# Substitutions in an antibody Fv designed against a DUF1858 domain-containing protein

The target is a DUF1858 domain-containing protein from Fervidobacteriaceae, and the sequence shown may represent a single domain of it.

Target sequence: MSGNVYINENTSFEKIAEYFPYLIQPLLEKGIKVIVCGDVKWGTIGEEIEKMGLKKEDILKELNEIAQKNGGPVRSLKLDL

Starting Fv: VH: QVQLQESGPGLVKPSETLSLTCTVSGFSIIKNRGHWVRQAPGKGLEWLGVIRGKDHTKYNTPFTSRLTISVDTSKNQFSLKLSSVTAADTAVYYCARSELLPIDHWGQGTLVTVSS VL: EIVLTQSPDFQSVTPKEKVTITCRASQSILPSLHWYQQKPDQSPKLLIKHADVLVSGIPSRFSGSGSGTDFTLTINSLEAEDAATYYCQQRDNHQWTFGQGTKLEIK

Predicted complex (target, then binder):
Amino acid sequence: MSGNVYINENTSFEKIAEYFPYLIQPLLEKGIKVIVCGDVKWGTIGEEIEKMGLKKEDILKELNEIAQKNGGPVRSLKLDL
Amino acid sequence: QVQLQESGPGLVKPSETLSLTCTVSGFSIIKNRGHWVRQAPGKGLEWLGVIRGKDHTKYNTPFTSRLTISVDTSKNQFSLKLSSVTAADTAVYYCARSELLPIDHWGQGTLVTVSS
Amino acid sequence: EIVLTQSPDFQSVTPKEKVTITCRASQSILPSLHWYQQKPDQSPKLLIKHADVLVSGIPSRFSGSGSGTDFTLTINSLEAEDAATYYCQQRDNHQWTFGQGTKLEIK
Repeated sequence: MSGNVYINENTSFEKIAEYFPYLIQPLLEKGIKVIVCGDVKWGTIGEEIEKMGLKKEDILKELNEIAQKNGGPVRSLKLDL
Repeated sequence: QVQLQESGPGLVKPSETLSLTCTVSGFSIIKNRGHWVRQAPGKGLEWLGVIRGKDHTKYNTPFTSRLTISVDTSKNQFSLKLSSVTAADTAVYYCARSELLPIDHWGQGTLVTVSS
Repeated sequence: EIVLTQSPDFQSVTPKEKVTITCRASQSILPSLHWYQQKPDQSPKLLIKHADVLVSGIPSRFSGSGSGTDFTLTINSLEAEDAATYYCQQRDNHQWTFGQGTKLEIK
């Protein structure tokens, strides 16, 4: 498969919130909050997956499959915090 | 109107601590990201670090042992301390803001010379 | 760590020409690539955000493009005031990284 890898372990929550807002709900269903107390969570997706003891490769693969289905990053989305 | 202004000594002796303050207006530093970026004479831009709120910091890897960025929310200021300076730390120092991702506003810059 | 490599380092240009500057990222950063202009003795100024979104107040002769790892800044009809150094910039893992810069001078 020659599709883009949009999300890796070093992807910040700010990048997810700005360009991949469609990942916010799937992440919440896994217990990962992108937005906490009205602000974007500090840190990276890899750090949070590791903190929760989840399998990093499996989660990142799933997030990238969702991103590919949604056509990759969007632009000009205003985050309503 | 967003504004940032660097202040601090223009001359620092080797081995001492370089200390600068950025005074901001037109936005609250607690809800934004404050950056320090420097530029040695004739060289490119070098990102030093960022702070969000009172305690979310990240530093560029070469500086992690020498750099501290902090916030004074009552004065709407954030500050840089760079310890154990050498002549290699001579540069124009900029403070800057990002709301989320791109750095979108810059101070005018202040030259700090490290010289014995 | 993501490295941004700009090309060329320096270019001597003639007014009214089309100028193209490239920025290559060591890993995919789409579209988190931003362009800055720094005129002599001035602070940097944001020109283009998110690879291709022109910042309000920036002349329309500037445009950006790219995806993945390869990004381009274009000045379609160079003006004398565009003599400056141009930087690309990205953000990942709370790191903001700049390219080494491309200096444009008027011939």

The target site combines helical residues (E14, K15, E18 and Y19) with loop residues, including N10, S12, D39 to T44 and P73 to R75. Binder residues are labelled VH or VL, and unlabelled residues belong to the target. Numbering is sequential along each chain and follows no antibody scheme. All structures and binding outcomes described here are computed rather than measured experimentally.

Each variant is compared with the current lead, initially the starting Fv.

## VH L100F

VH L100F, in CDR-H3, is predicted to be strongly deleterious. The leucine rests against E14, E18 and V40, whereas the variant cannot be placed reliably on the target. A rigid aromatic ring may be too large for this space.

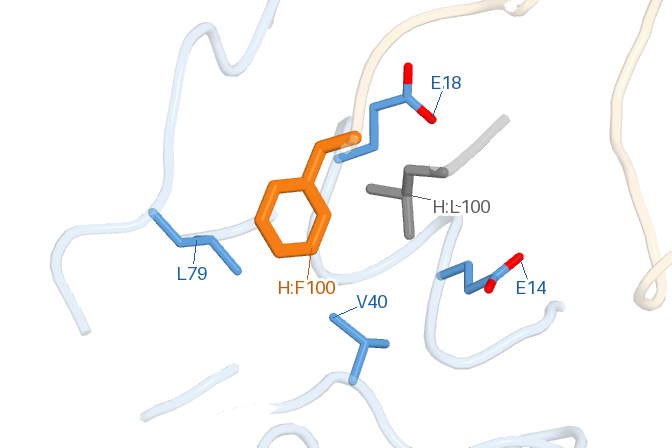
VH L100F beside target E14, E18 and V40, with the old side chain gray, the new one orange and target residues blue. In every panel, a dashed line is a polar contact in that particular model; a bond that most other predictions lack is treated as absent in the text.

## VL P31S

With VL P31S, in CDR-L1, predicted affinity decreases. Proline lies against Y19, P73 and R75, and no dependable binding geometry emerges with serine. A small polar residue probably supplies too little nonpolar surface for this patch.

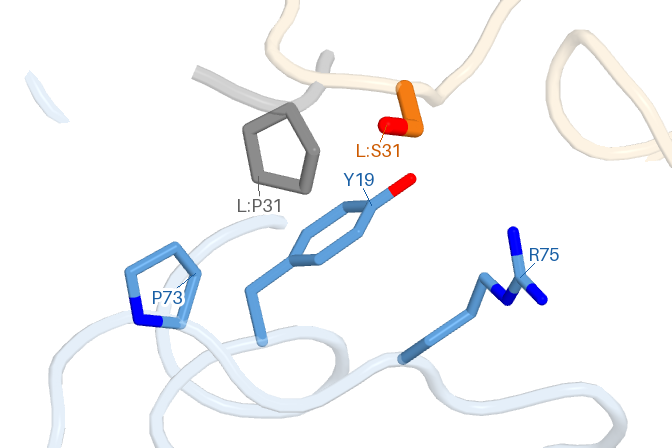
VL P31S with target Y19, P73 and R75.

## VL D92N

The CDR-L3 substitution VL D92N is predicted to be severely damaging. The aspartate touches N10, while the asparagine variant has no well-defined bound arrangement. Their similar shapes suggest that charge matters, although the N10 contact does not explain so large an effect.

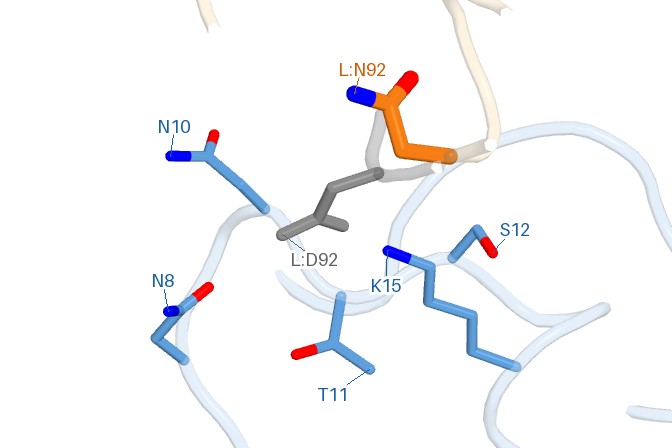
VL D92N near target N10, S12 and K15.

## VL S32L

When VL S32L is introduced in CDR-L1, the modelled interaction gets much weaker. Serine sits against Y19, but leucine leaves the structure of the complex uncertain. Its branched, nonpolar side chain may fit poorly where a small hydroxyl group lay.

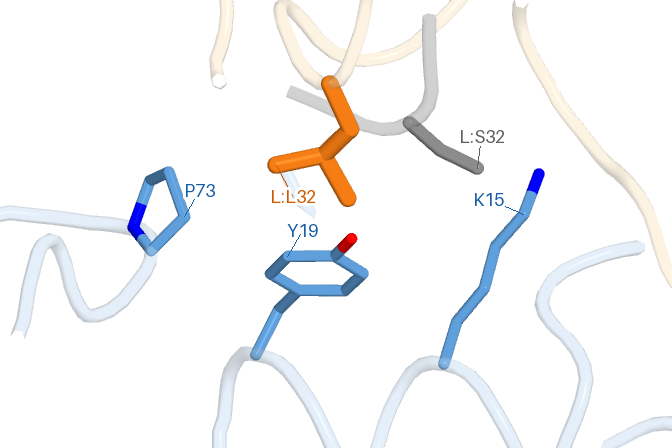
VL S32L beside target K15, Y19 and P73.

## VH R33Y

VH R33Y, in CDR-H1, is predicted to be beneficial, and the variant becomes the current lead. Arginine forms a salt bridge with E14; tyrosine instead hydrogen-bonds to E14 and packs against both E14 and W42. Nearby, VL H94 gains packing and a hydrogen bond with E14 but loses its bond to the G43 backbone, and VH R52 loses its salt bridge with D39. Aromatic packing and hydrogen bonding around E14 appear to outweigh the lost ion pairs.

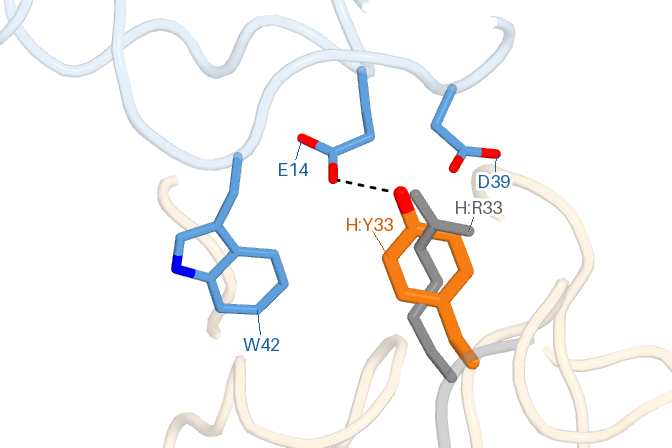
VH R33Y with target E14, D39 and W42.

## VH R52L

For VH R52L, in CDR-H2, the predicted effect is strongly negative. Arginine hydrogen-bonds to the V40 backbone and lies against W42. The variant yields no reliable complex, plausibly because leucine has neither the reach nor the polar tip of arginine.

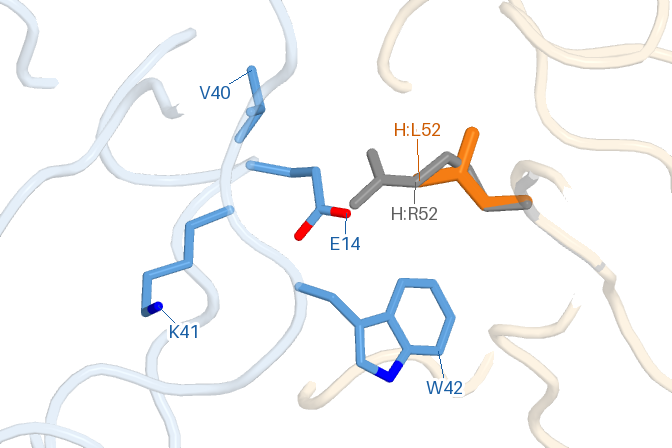
VH R52L laid onto the current lead's pose, near target V40, K41 and W42.

## VH R52K

At the same position, VH R52K is predicted to be neutral, so the lead keeps arginine. Lysine preserves the W42 packing and exchanges the V40 hydrogen bond for a salt bridge with D39, while VL H94 stops packing against E14. Either long, positively charged side chain seems able to find a partner on this target loop.

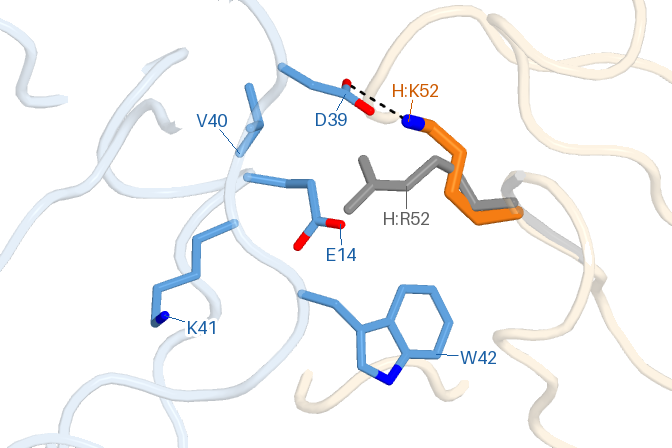
VH R52K beside target D39, V40 and W42.

## VH Y33W

VH Y33W sharply decreases predicted affinity. The CDR-H1 tyrosine engages E14 and W42, whereas tryptophan gives no trustworthy binding mode. Aromatic character alone appears insufficient: the larger ring system may crowd the site, and it lacks the hydroxyl available to E14.

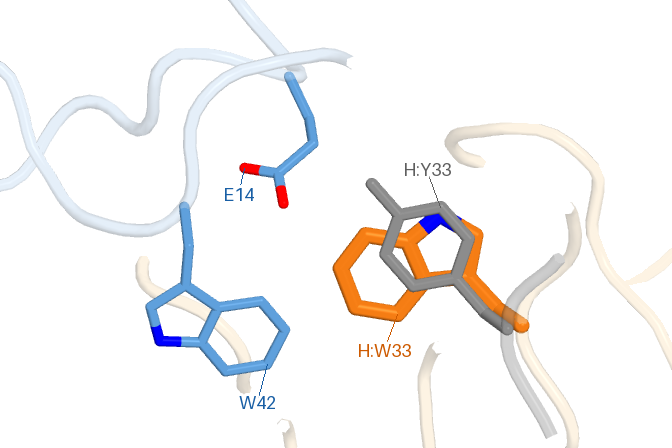
VH Y33W with target E14 and W42.

## VH K58I

The CDR-H2 substitution VH K58I is predicted to be damaging. Lysine only grazes W42, and isoleucine packs against it more fully. The contacts therefore do not explain the loss.

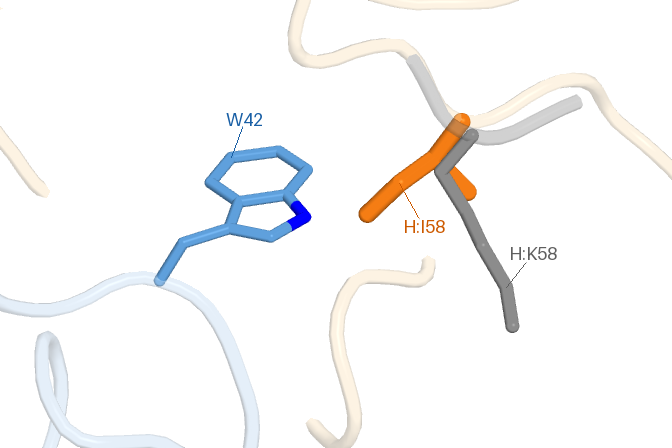
VH K58I next to target W42.

## VH R52S

With VH R52S, the modelled interaction gets far weaker. Serine is probably too short to reproduce the contacts of arginine with V40 and W42, and the variant cannot be positioned with confidence. Together with the leucine and lysine variants, this suggests that length, positive charge or both matter here.

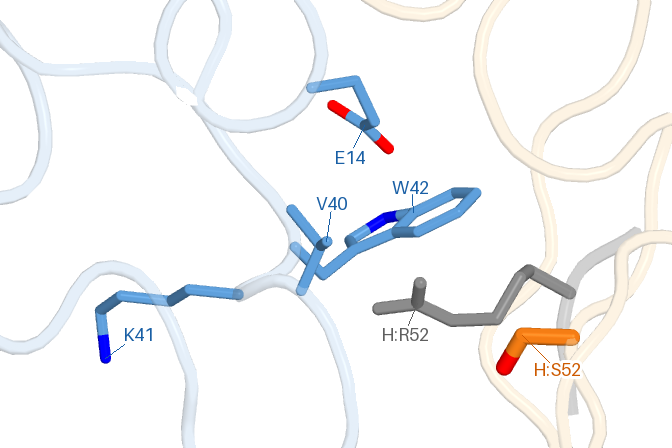
VH R52S near target V40, K41 and W42.

## VH K58V

VH K58V has a negative predicted effect. Valine turns the marginal contact of lysine with W42 into packing, and VL N93 gains contact with N10, while VL H94 loses its packing against E14. Since isoleucine also fares worse, removing the charge or adding a β-branched residue may cost more than the packing returns.

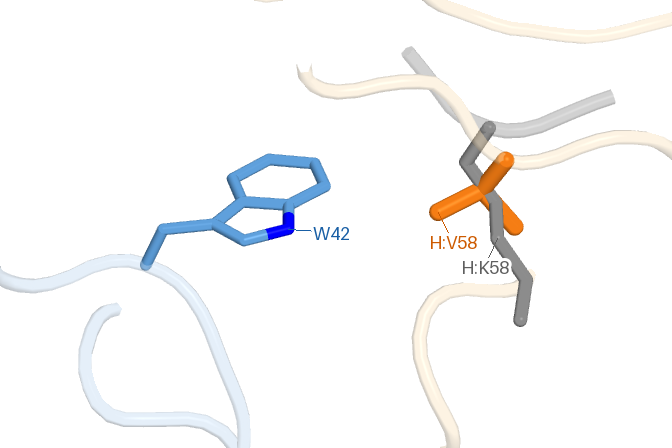
VH K58V next to target W42.

## VL N93Y

In CDR-L3, VL N93Y is predicted to be tolerated without benefit, and it is not carried forward. Asparagine touches T44 in the current lead, whereas tyrosine rests on N10. VH K58 gains packing against W42, but VL R91 and VL H94 lose theirs against E14, and VL H94 also loses its hydrogen bond there. These changes seem to cancel.

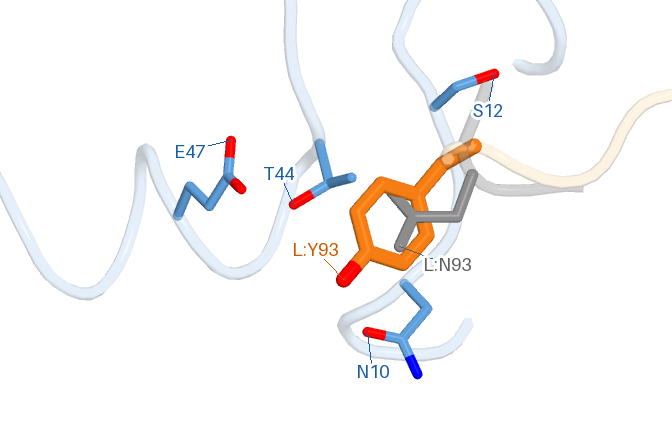
VL N93Y among target N10, S12 and T44.

## VL H50W

VL H50W, in CDR-L2, is predicted to be highly deleterious. Histidine hydrogen-bonds to E18 and Y19, makes a backbone hydrogen bond with R75 and packs against all three. No convincing complex is obtained with tryptophan, whose bulk probably disrupts this compact polar network.

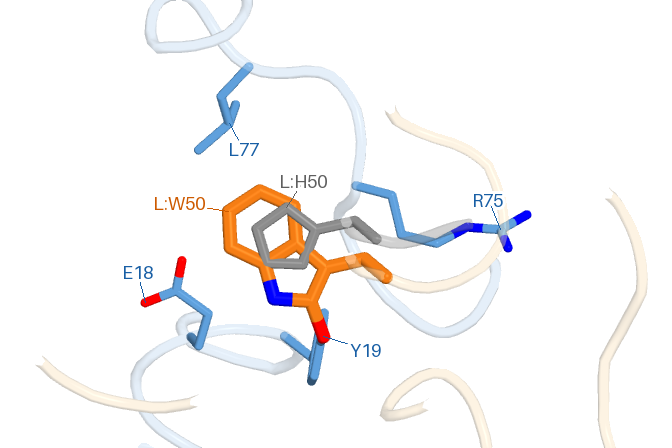
VL H50W with target E18, Y19 and R75.

## VL H94Y

With VL H94Y, in CDR-L3, predicted affinity increases, and the substitution joins VH R33Y in the current lead. Tyrosine retains the hydrogen bond of histidine to E14 and its packing against E14, W42 and G43. It also reaches S12 and T44 and hydrogen-bonds to the G43 backbone.

Elsewhere, VH K58 gains packing against W42, VL N93 meets N10, and VL R91 trades packing against E14 for a hydrogen bond to S12. The longer side chain appears to bridge the target helix and the adjacent loop more completely.

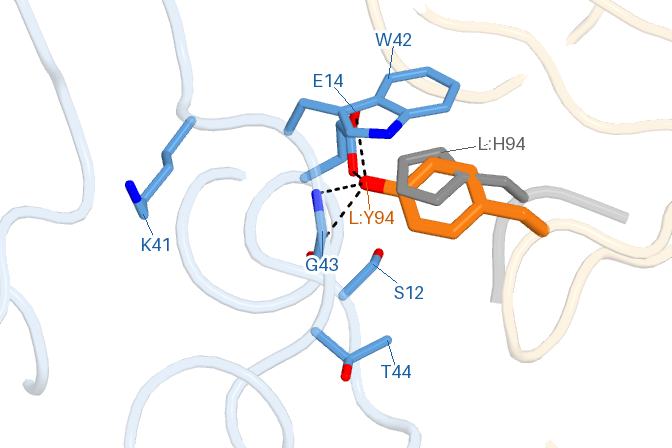
VL H94Y among target S12, E14, W42, G43 and T44.

## VL S32Y

VL S32Y is predicted to be deleterious. Serine contacts only Y19, while tyrosine extends to K15 and F20 as well. VH K31 gains a salt bridge with D39, and VH L101 reaches K15. However, VL L30 loses contact with F20, VL P31 loses Y19, and a salt bridge between VL D92 and K15 disappears. Taken with the leucine variant, this suggests that a larger residue here disturbs its neighbours.

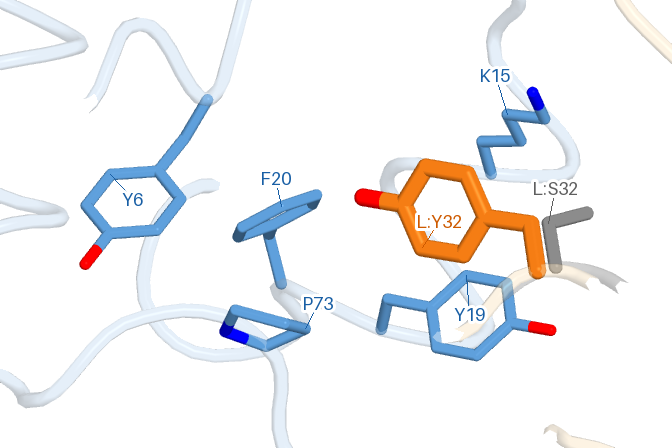
VL S32Y beside target K15, Y19 and F20.

## VL P31I

VL P31I is predicted to be advantageous and is retained in the lead. Isoleucine contacts the same residues as proline: Y19, P73 and R75. VL S32 gains a hydrogen bond to Y19 and VH L101 packs against K15, although VL D92 loses its salt bridge with K15. Given the poorer result with serine, this position seems to reward nonpolar surface, and isoleucine may also let CDR-L1 settle better against Y19.

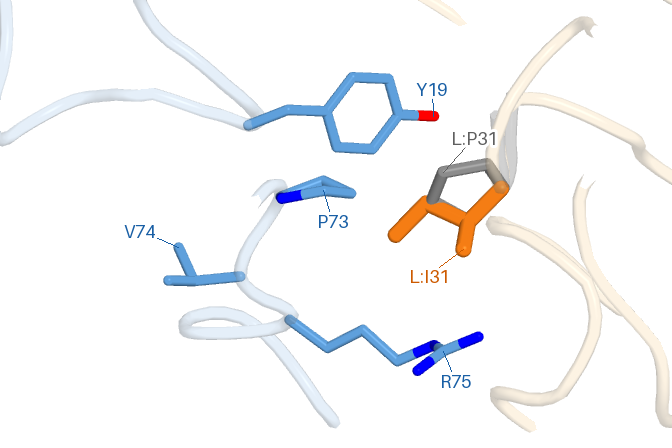
VL P31I with target Y19, P73, V74 and R75.

## VH R33Y + VL P31I + VL H94Y

The highest-ranked design combines VH R33Y + VL P31I + VL H94Y. Its predicted binding is much stronger than that of the starting Fv, and its interface is modelled with confidence.

Final Fv: VH: QVQLQESGPGLVKPSETLSLTCTVSGFSIIKNYGHWVRQAPGKGLEWLGVIRGKDHTKYNTPFTSRLTISVDTSKNQFSLKLSSVTAADTAVYYCARSELLPIDHWGQGTLVTVSS VL: EIVLTQSPDFQSVTPKEKVTITCRASQSILISLHWYQQKPDQSPKLLIKHADVLVSGIPSRFSGSGSGTDFTLTINSLEAEDAATYYCQQRDNYQWTFGQGTKLEIK

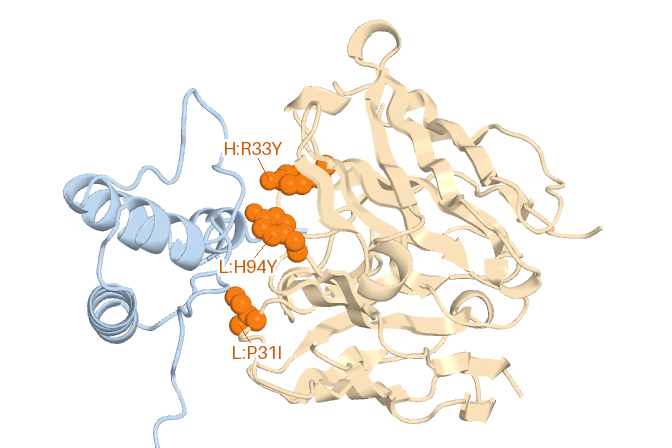
The whole final complex, with the target pale blue, the binder pale orange and side chains that differ from the start as orange spheres.

## What the predictions favor

Around target E14 and W42, the predictions favor tyrosines at VH 33 and VL 94, each combining ring packing with a hydrogen bond to E14. VH 52 suits a long, positively charged residue, either arginine or lysine, and VH 100 prefers leucine to phenylalanine.

Around target Y19, they favor a nonpolar isoleucine at VL 31, a small serine at VL 32 and a hydrogen-bonding histidine at VL 50. Aspartate at VL 92 and lysine at VH 58 are also preferred, for less evident reasons, while VL 93 accepts asparagine or tyrosine. The final model includes salt bridges from VH K31 to D39, VL D52 to R75 and VL R91 to E14, but no variant tests them directly.

The predictions argue against tryptophan at VH 33 or VL 50, added bulk at VH 100 or VL 32, serine at VL 31, and shorter, uncharged residues at VH 52 or VH 58. Extra packing alone does not ensure a predicted gain: this target appears to prefer side chains that fit the available space while satisfying its polar groups.